User: Which surface of the target does this binder cover? The target is a thiamin/hydroxymethyl pyrimidine-binding YkoF putative domain-containing protein from Actinomycetota, and the binder is a 91-residue minibinder.
Target sequence: MIAIQVSLYPVGQVDFIKPLNAFWEVLKEKNINHKITPLSTITWDKDEDRLYNTIFEAYRKAREAGPAVMVTTVTTGDKDHIGELLNFL
Starting binder, the first parent: SKEKELKKVIKKLKKQLKPYKKNMKELAKFVKEQNGGGDDEKILFEVFVRFLFQPPESFPPETAKLILKLRKFLAQGFVSKEDAFKEIFGN

This is the structural model for those sequences.
């Protein structure tokens, strides 16, 4: 199992929700486990290649609205370990 | 003075960030829905903090400069994240 925390920052876009929605729609289409937080989107899957490929597909889709910075944190873990990583003040 | 500079930075940021406020509120509502509830103002504050601390290259240059100045005032203790949120978001 692998987890990837994704923070997506559209560059200079007042409507920054549009590229975020495009990103999330790819996750939904591919049935990727995810949780949306105010700070980031947490994703996880047992198939590491599938998760990485989907994240980059989602990023490419988001960039159709314009340039974007994507920051990722990749870690081993299950859902409980991911929850501990998210336990953040 | 530092207080005058801080007030000027906040005033300029309030104006420059005004177009973003609707979408920050929309993100906060979406997050609340996805998580099955939560405190509206706390979630919006967290969205504001996310916005404030995003990579500077994601802002227009003039906005990035003001954001970096505000971060410096925050680090020095001249203003809290909560007070900056109140001032910039209009509460």
């Amino acid at each position: 199992m692998i987890a990837i925390q994704v923070s997506l920052y559209p560059v200079g876009q007042v409507d920054f929700i549009k590229p975020l929605n495009a990103f999330w729609e790819v996750l939904k289409e591919k049935n990727i486990n995810h949780k949306i937080t105010p700070l980031s989107t947490i994703t996880w899957d047992k198939d590491e290649d599938r998760l990485y490929n989907t994240i980059f597909e989602a990023y490419r889709k988001a960039r159709e609205a314009g340039p974007a910075v994507m920051v990722t944190t990749v870690t081993t873990g299950d859902k409980d370990h991911i929850g501990e990583l998210l336990n953040f003040l | 003075s530092k207080e005058k500079e801080l007030k000027k930075v906040i005033k300029k940021l309030k104006k420059q960030l005004k177009p973003y406020k609707k979408n920050m509120k929309e993100l906060a509502k979406f997050v609340k829905e996805q998580n099955g509830g939560g405190d509206d103002e706390k979630i919006l504050f967290e969205v504001f903090v996310r916005f404030l601390f995003q990579p500077p290259e994601s802002f227009p240059p003039e906005t990035a400069k003001l954001i970096l100045k505000l971060r410096k005032f925050l680090a020095q203790g001249f203003v809290s994240k909560e007070d900056a949120f109140k001032e910039i978001f209009g509460n």

Model: It covers one face of the target, built from a helix (F16, I17, N21, W24, K28), neighbouring strands (Y9, P10, H34 to T37, V69) and the loops V11 to D15 and P38 to L39. Much of it is greasy or aromatic, with a few charges and some exposed backbone. The binder lays two helices and a loop across it. Nobody has measured binding here: the structures and the effects of every mutation are computed by a structure prediction model.

User: Start with a double mutation, R50->L with P55->D. In the parent, R50 on the binder's second helix hydrogen-bonds to the backbone of the target's L8 and P38 and rests on L39, while P55 in the binder's loop touches the target's Y9 and V69. Sort the pair into one of three bins: stronger binder, weaker binder, or no change.

Model: Weaker binder, by prediction. The model settles on no reliable placement, so there are no new contacts to read. Leucine cannot make the arginine's hydrogen bonds, which may contribute, but the pair doesn't show which mutation matters. The parent stays.

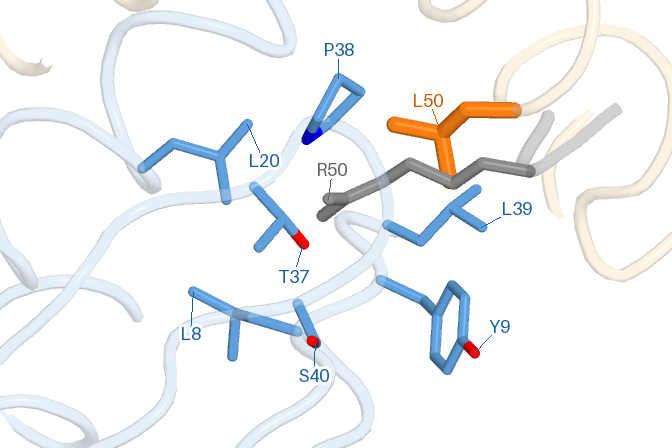
Binder mutation R50->L, old side chain gray and new one orange, near the target's L8, P38 and L39 in blue. Each close-up shows one of several predicted models, with close polar atoms joined by dashes; only those that persist from model to model count as bonds in the text.

User: Now R50->F alone, replacing the same arginine and its contacts with L8, P38 and L39. Hypothetically, would it make this binder worse at binding the target or better?

Model: Worse, the model predicts, and again without a trustworthy pose. Phenylalanine is large but, like leucine, cannot hydrogen-bond through its side chain, so losing that ability is a plausible cause. The parent is unchanged.

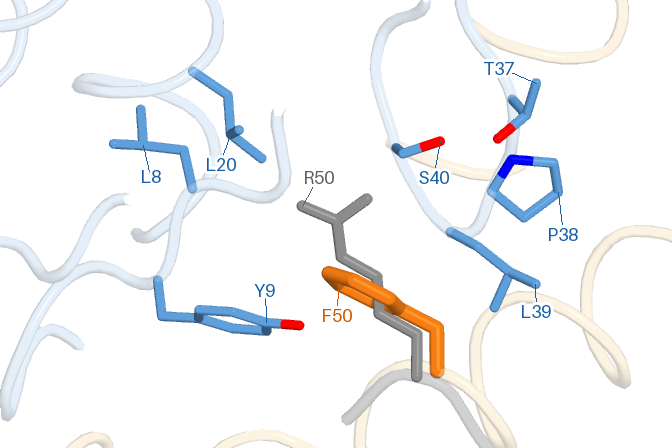
Binder mutation R50->F beside the target's L8, P38 and L39.

User: On the binder's first helix, Y20 packs against the target's V14 and F16, and L27 against F16 and I17. What consequence do Y20->H and L27->I together have for the binding of the binder to the target?

Model: Binding is predicted to become weaker, and the new side chains have no dependable position. Histidine is smaller and more polar than tyrosine, which may suit this greasy patch less, though L27->I could share the blame. The parent stays.

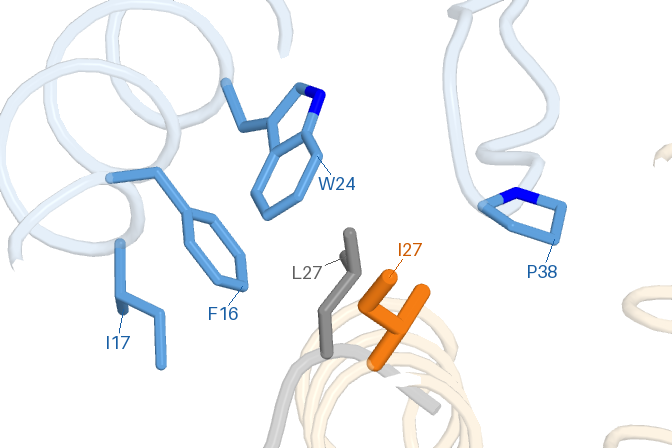
Binder mutation L27->I near the target's F16, I17 and W24.

User: Take Y20->V with S58->F. Y20 is the tyrosine on V14 and F16; S58, in the binder's loop, pairs with the target's G12 backbone to backbone. Would you be able to tell me whether this damages the interface between this binder and the target?

Model: Yes, predicted binding likely suffers, and the modelled complex is too uncertain to give new contacts. Valine offers much less surface than tyrosine, one possible reason. S58->F may matter too, since it puts a bulky ring in the loop. The same parent carries on.

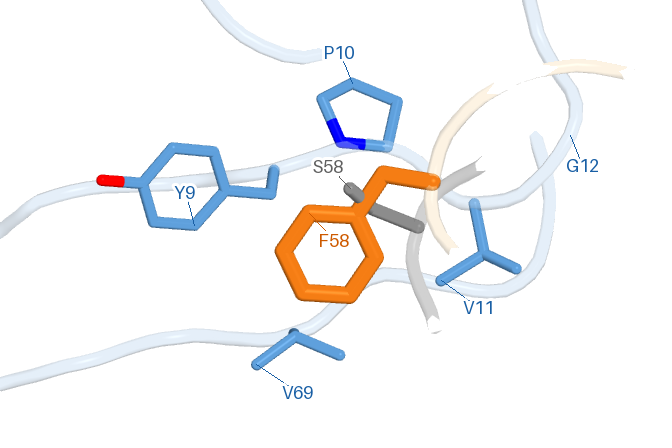
Binder mutation S58->F near the target's V11, G12 and V69.

User: Y20->I with V47->L: keep or toss, binding-wise? Y20 has the contacts just described, and V47, on the binder's second helix, sits against the target's P38.

Model: Toss; binding worsens in the prediction, with no pose firm enough to interpret. Isoleucine is greasy but lacks tyrosine's aromatic ring, which may be the loss here. V47->L came along with it, so neither can be blamed alone. The parent stays.

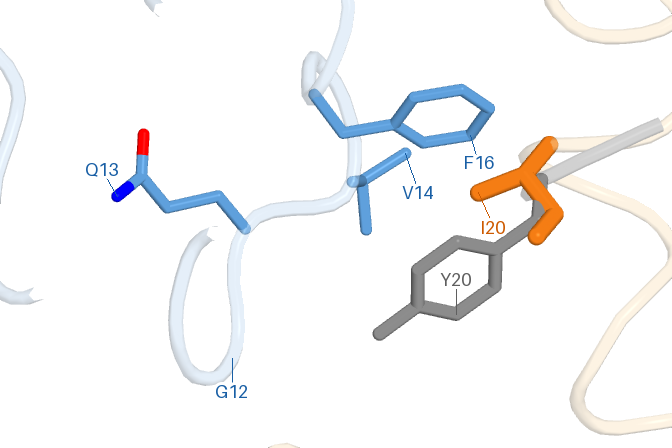
Binder mutation Y20->I, laid onto the parent's pose, near the target's V14 and F16.

User: E57 in the binder's loop lies against the target's V69. Is the E57->M variant a weaker or stronger partner for the target?

Model: Weaker, it appears from the prediction, and the model can't place the complex with confidence. Methionine is greasy, so it might have been expected to suit a valine. The contacts don't explain the result. The parent is kept.

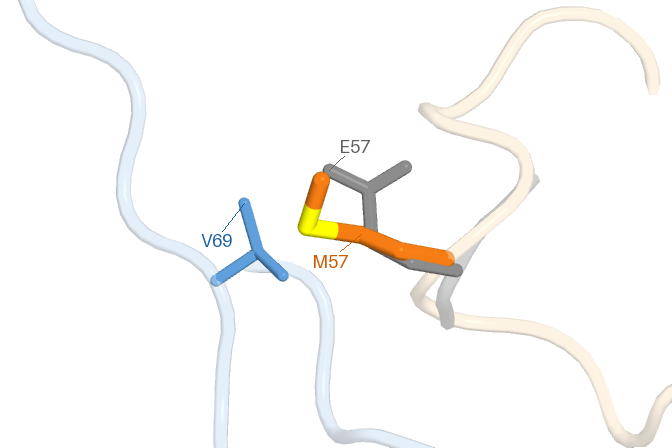
Binder mutation E57->M beside the target's V69.

User: Next, N23->F and E26->N on the first helix. N23 hydrogen-bonds to the backbone of the target's V14 and packs against F16; E26 only grazes I17. Sort the pair: stronger binder, weaker binder, or no change.

Model: Weaker binder, as modelled, with no clear new pose. Phenylalanine gives up asparagine's hydrogen bond to the target's backbone, a likely cost, though E26->N is not tested separately. The parent does not change.

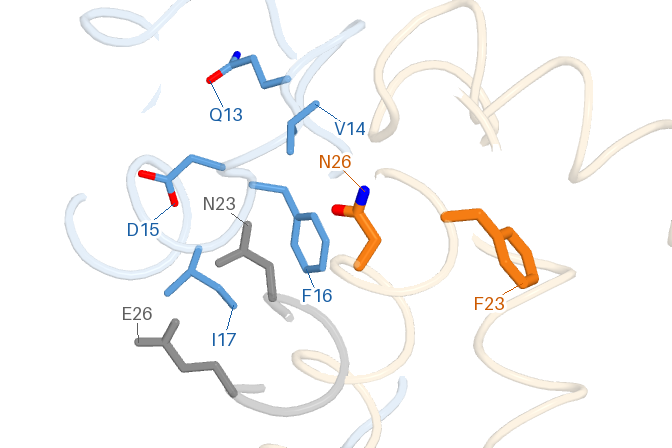
Binder mutations N23->F and E26->N, laid onto the parent's pose, near the target's V14, F16 and I17.

User: Same position, different residue: N23->S, joined by Q34->N. N23 has the contacts with V14 and F16, and Q34, further along the first helix, just reaches the target's I36. Hypothetically, would this make the binder worse at binding the target or better?

Model: Better, by prediction, and this design becomes the new parent. S23 hydrogen-bonds to the backbone of both V14 and F16 and still packs on F16. N34 now hydrogen-bonds to the backbone of I36 and packs on it. Nearby, E26 settles on I17 though close to the like-charged D15, and F30 trades I36 for I17. The added hydrogen bonds probably help, but the two mutations can't be credited separately.

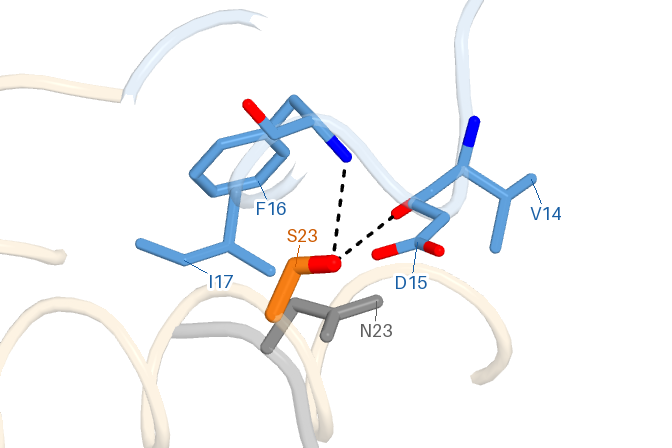
Binder mutation N23->S near the target's V14, F16 and I17.

User: V31 on the binder's first helix packs against the target's T37 and P38. What consequence does V31->M have for the binding of the binder to the target?

Model: Binding is expected to become weaker, and the model gives no pose worth reading. Both residues are greasy, so the longer methionine may simply fit less well than compact valine. The parent, with S23 and N34, stays.

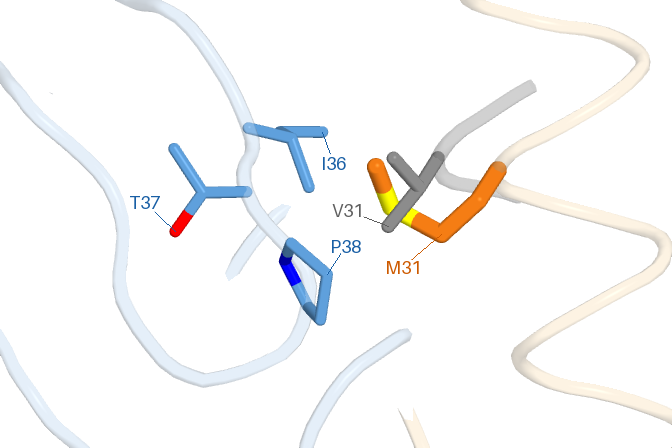
Binder mutation V31->M near the target's I36, T37 and P38.

User: E46 on the second helix lies against the target's P38. Would you be able to tell me whether E46->L damages the interface between this binder and the target?

Model: No, predicted binding likely holds, at about the parent's level. L46 still rests on P38, while the binder's L27 gains the target's L20 and S58 gains V11. E46 has no charged partner among its listed contacts, so losing its charge may cost little. With no gain, the mutation isn't carried forward.

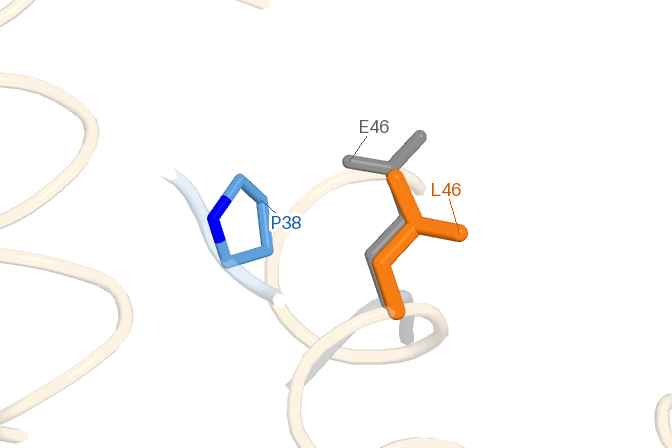
Binder mutation E46->L beside the target's P38.

User: Q54 in the binder's loop packs on the target's Y9. Q54->L: keep or toss, binding-wise?

Model: Toss; binding worsens by a large margin in the prediction, and the pose is lost. Leucine is close to glutamine in size, and Q54 shows no hydrogen bond to the target, so the contacts don't explain so big a drop. The parent stays.

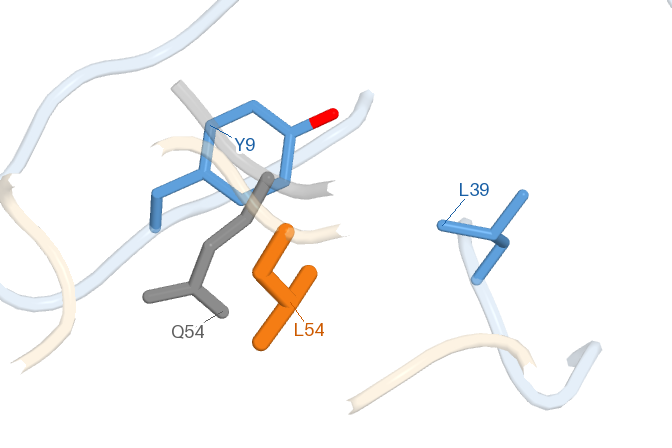
Binder mutation Q54->L near the target's Y9 and L39.

User: In the current parent, L27 packs on the target's F16, I17 and W24. Is the L27->E variant a weaker or stronger partner for the target?

Model: Apparently neither: predicted binding is about the same. E27 gives up those three contacts and touches L20 instead, while the binder's R50 loses its hydrogen bond to the backbone of L8 and its contact with Y9. Why those losses cost nothing overall isn't clear from the contacts. The parent is retained without this mutation.

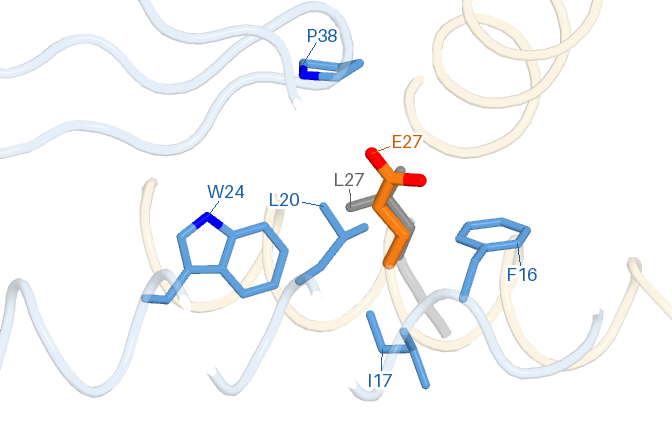
Binder mutation L27->E near the target's F16, I17, L20 and W24.

User: P55 now touches only the target's Y9. Sort P55->F into one of the three bins: stronger binder, weaker binder, or no change.

Model: Weaker binder, according to the model, which finds no convincing pose. Phenylalanine could stack on a tyrosine in principle, but it is much bulkier than proline and may not fit here. The parent stays.

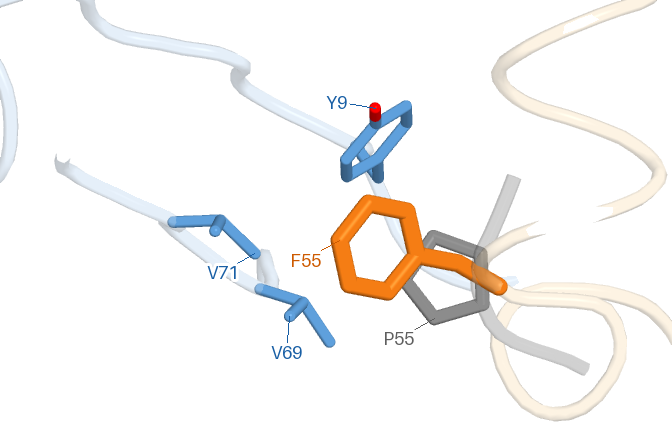
Binder mutation P55->F, laid onto the parent's pose, near the target's Y9 and V69.

User: Back to Q54 and its contact with Y9. Hypothetically, would Q54->Y make this binder worse at binding the target or better?

Model: Worse, in the prediction, and the complex again has no settled pose. An aromatic ring might seem a natural neighbour for Y9, so the contacts offer no explanation. The parent keeps Q54.

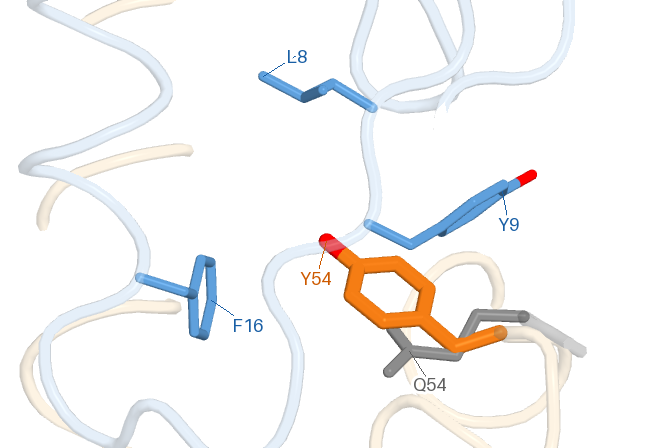
Binder mutation Q54->Y near the target's L8, Y9 and F16.

User: F30 on the first helix packs on the target's I17, N21 and W24. What consequence does F30->K have for the binding of the binder to the target?

Model: Binding is predicted to become much stronger, and this design is the new parent. K30 keeps only W24 and sits near the like-charged K28; the binder's L27 loses F16, while S23 adds a hydrogen bond to the backbone of I17. That bond may help, but the contacts don't account for the size of the gain.

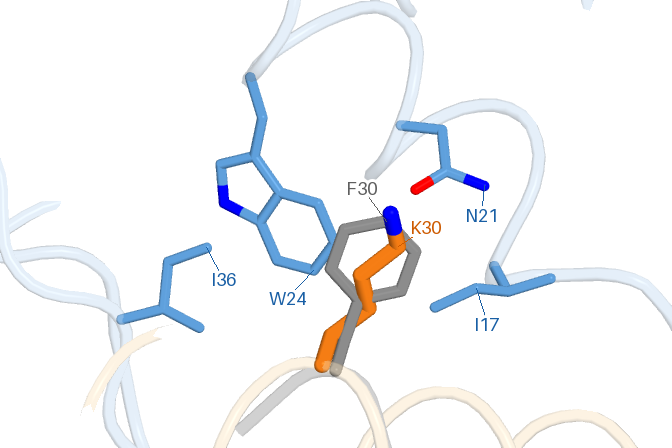
Binder mutation F30->K near the target's I17, N21 and W24.

User: With K30 in place, try Q54->W, where Q54 still packs on Y9. Would you be able to tell me whether it damages the interface between this binder and the target?

Model: No, it likely benefits binding, and by a large predicted margin, so it becomes the parent. W54 covers the target's Y9, P10 and F16; elsewhere, V31 reaches I36 and N34 reaches K35. Tryptophan's broad aromatic surface probably suits this greasy patch. Tyrosine failed here, but with F30 still present, so ring size and background can't be separated.

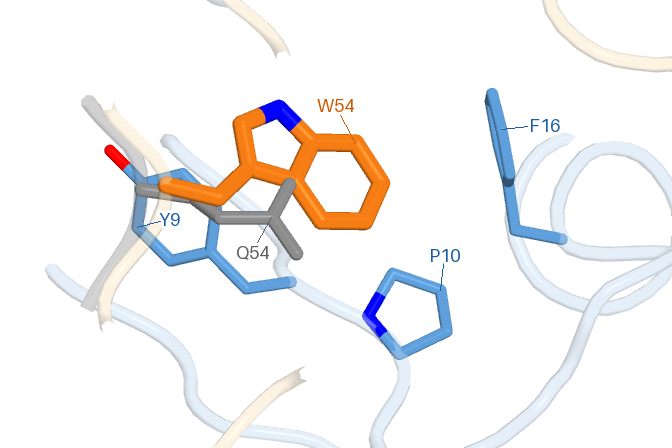
Binder mutation Q54->W against the target's Y9, P10 and F16.

User: Which design is the best overall, then?

Model: This one, with N23->S, F30->K, Q34->N and Q54->W. It is predicted to bind far better than the starting design, in a confidently modelled pose.
Best design: SKEKELKKVIKKLKKQLKPYKKSMKELAKKVKENNGGGDDEKILFEVFVRFLFWPPESFPPETAKLILKLRKFLAQGFVSKEDAFKEIFGN

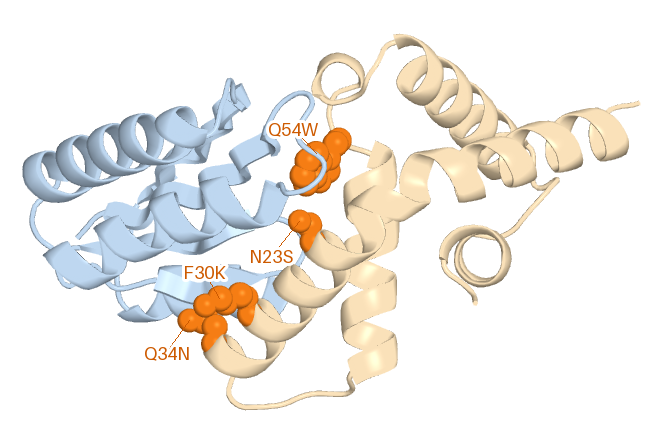
The whole complex, target pale blue and binder pale orange, with the side chains that differ from the start as orange spheres.

User: So what does this target want from a binder?

Model: The predictions favor a first helix that combines greasy packing with small polar side chains. At 23, serine reaches the backbone of the target's V14, F16 and I17; at 34, asparagine reaches that of I36. Keep Y20 on V14 and F16: histidine, valine and isoleucine all came out worse, though always alongside another mutation. Keep valine at 31, since methionine did worse against T37 and P38. Position 30 favors lysine over phenylalanine, for reasons the contacts leave open.

On the second helix, keep R50 by P38 and L39, and avoid leucine or phenylalanine there; only phenylalanine was tested alone. In the loop, tryptophan at 54 is favored over Y9, P10 and F16, at least with K30 present, whereas leucine and tyrosine fared badly before K30 arrived. Leave P55 and E57 alone: phenylalanine at 55 and methionine at 57 each lowered predicted binding. Positions 46 and 27 look more forgiving, as E46->L and L27->E changed little. Above all, don't assume that more grease means a better fit: several such swaps weakened the predicted binding.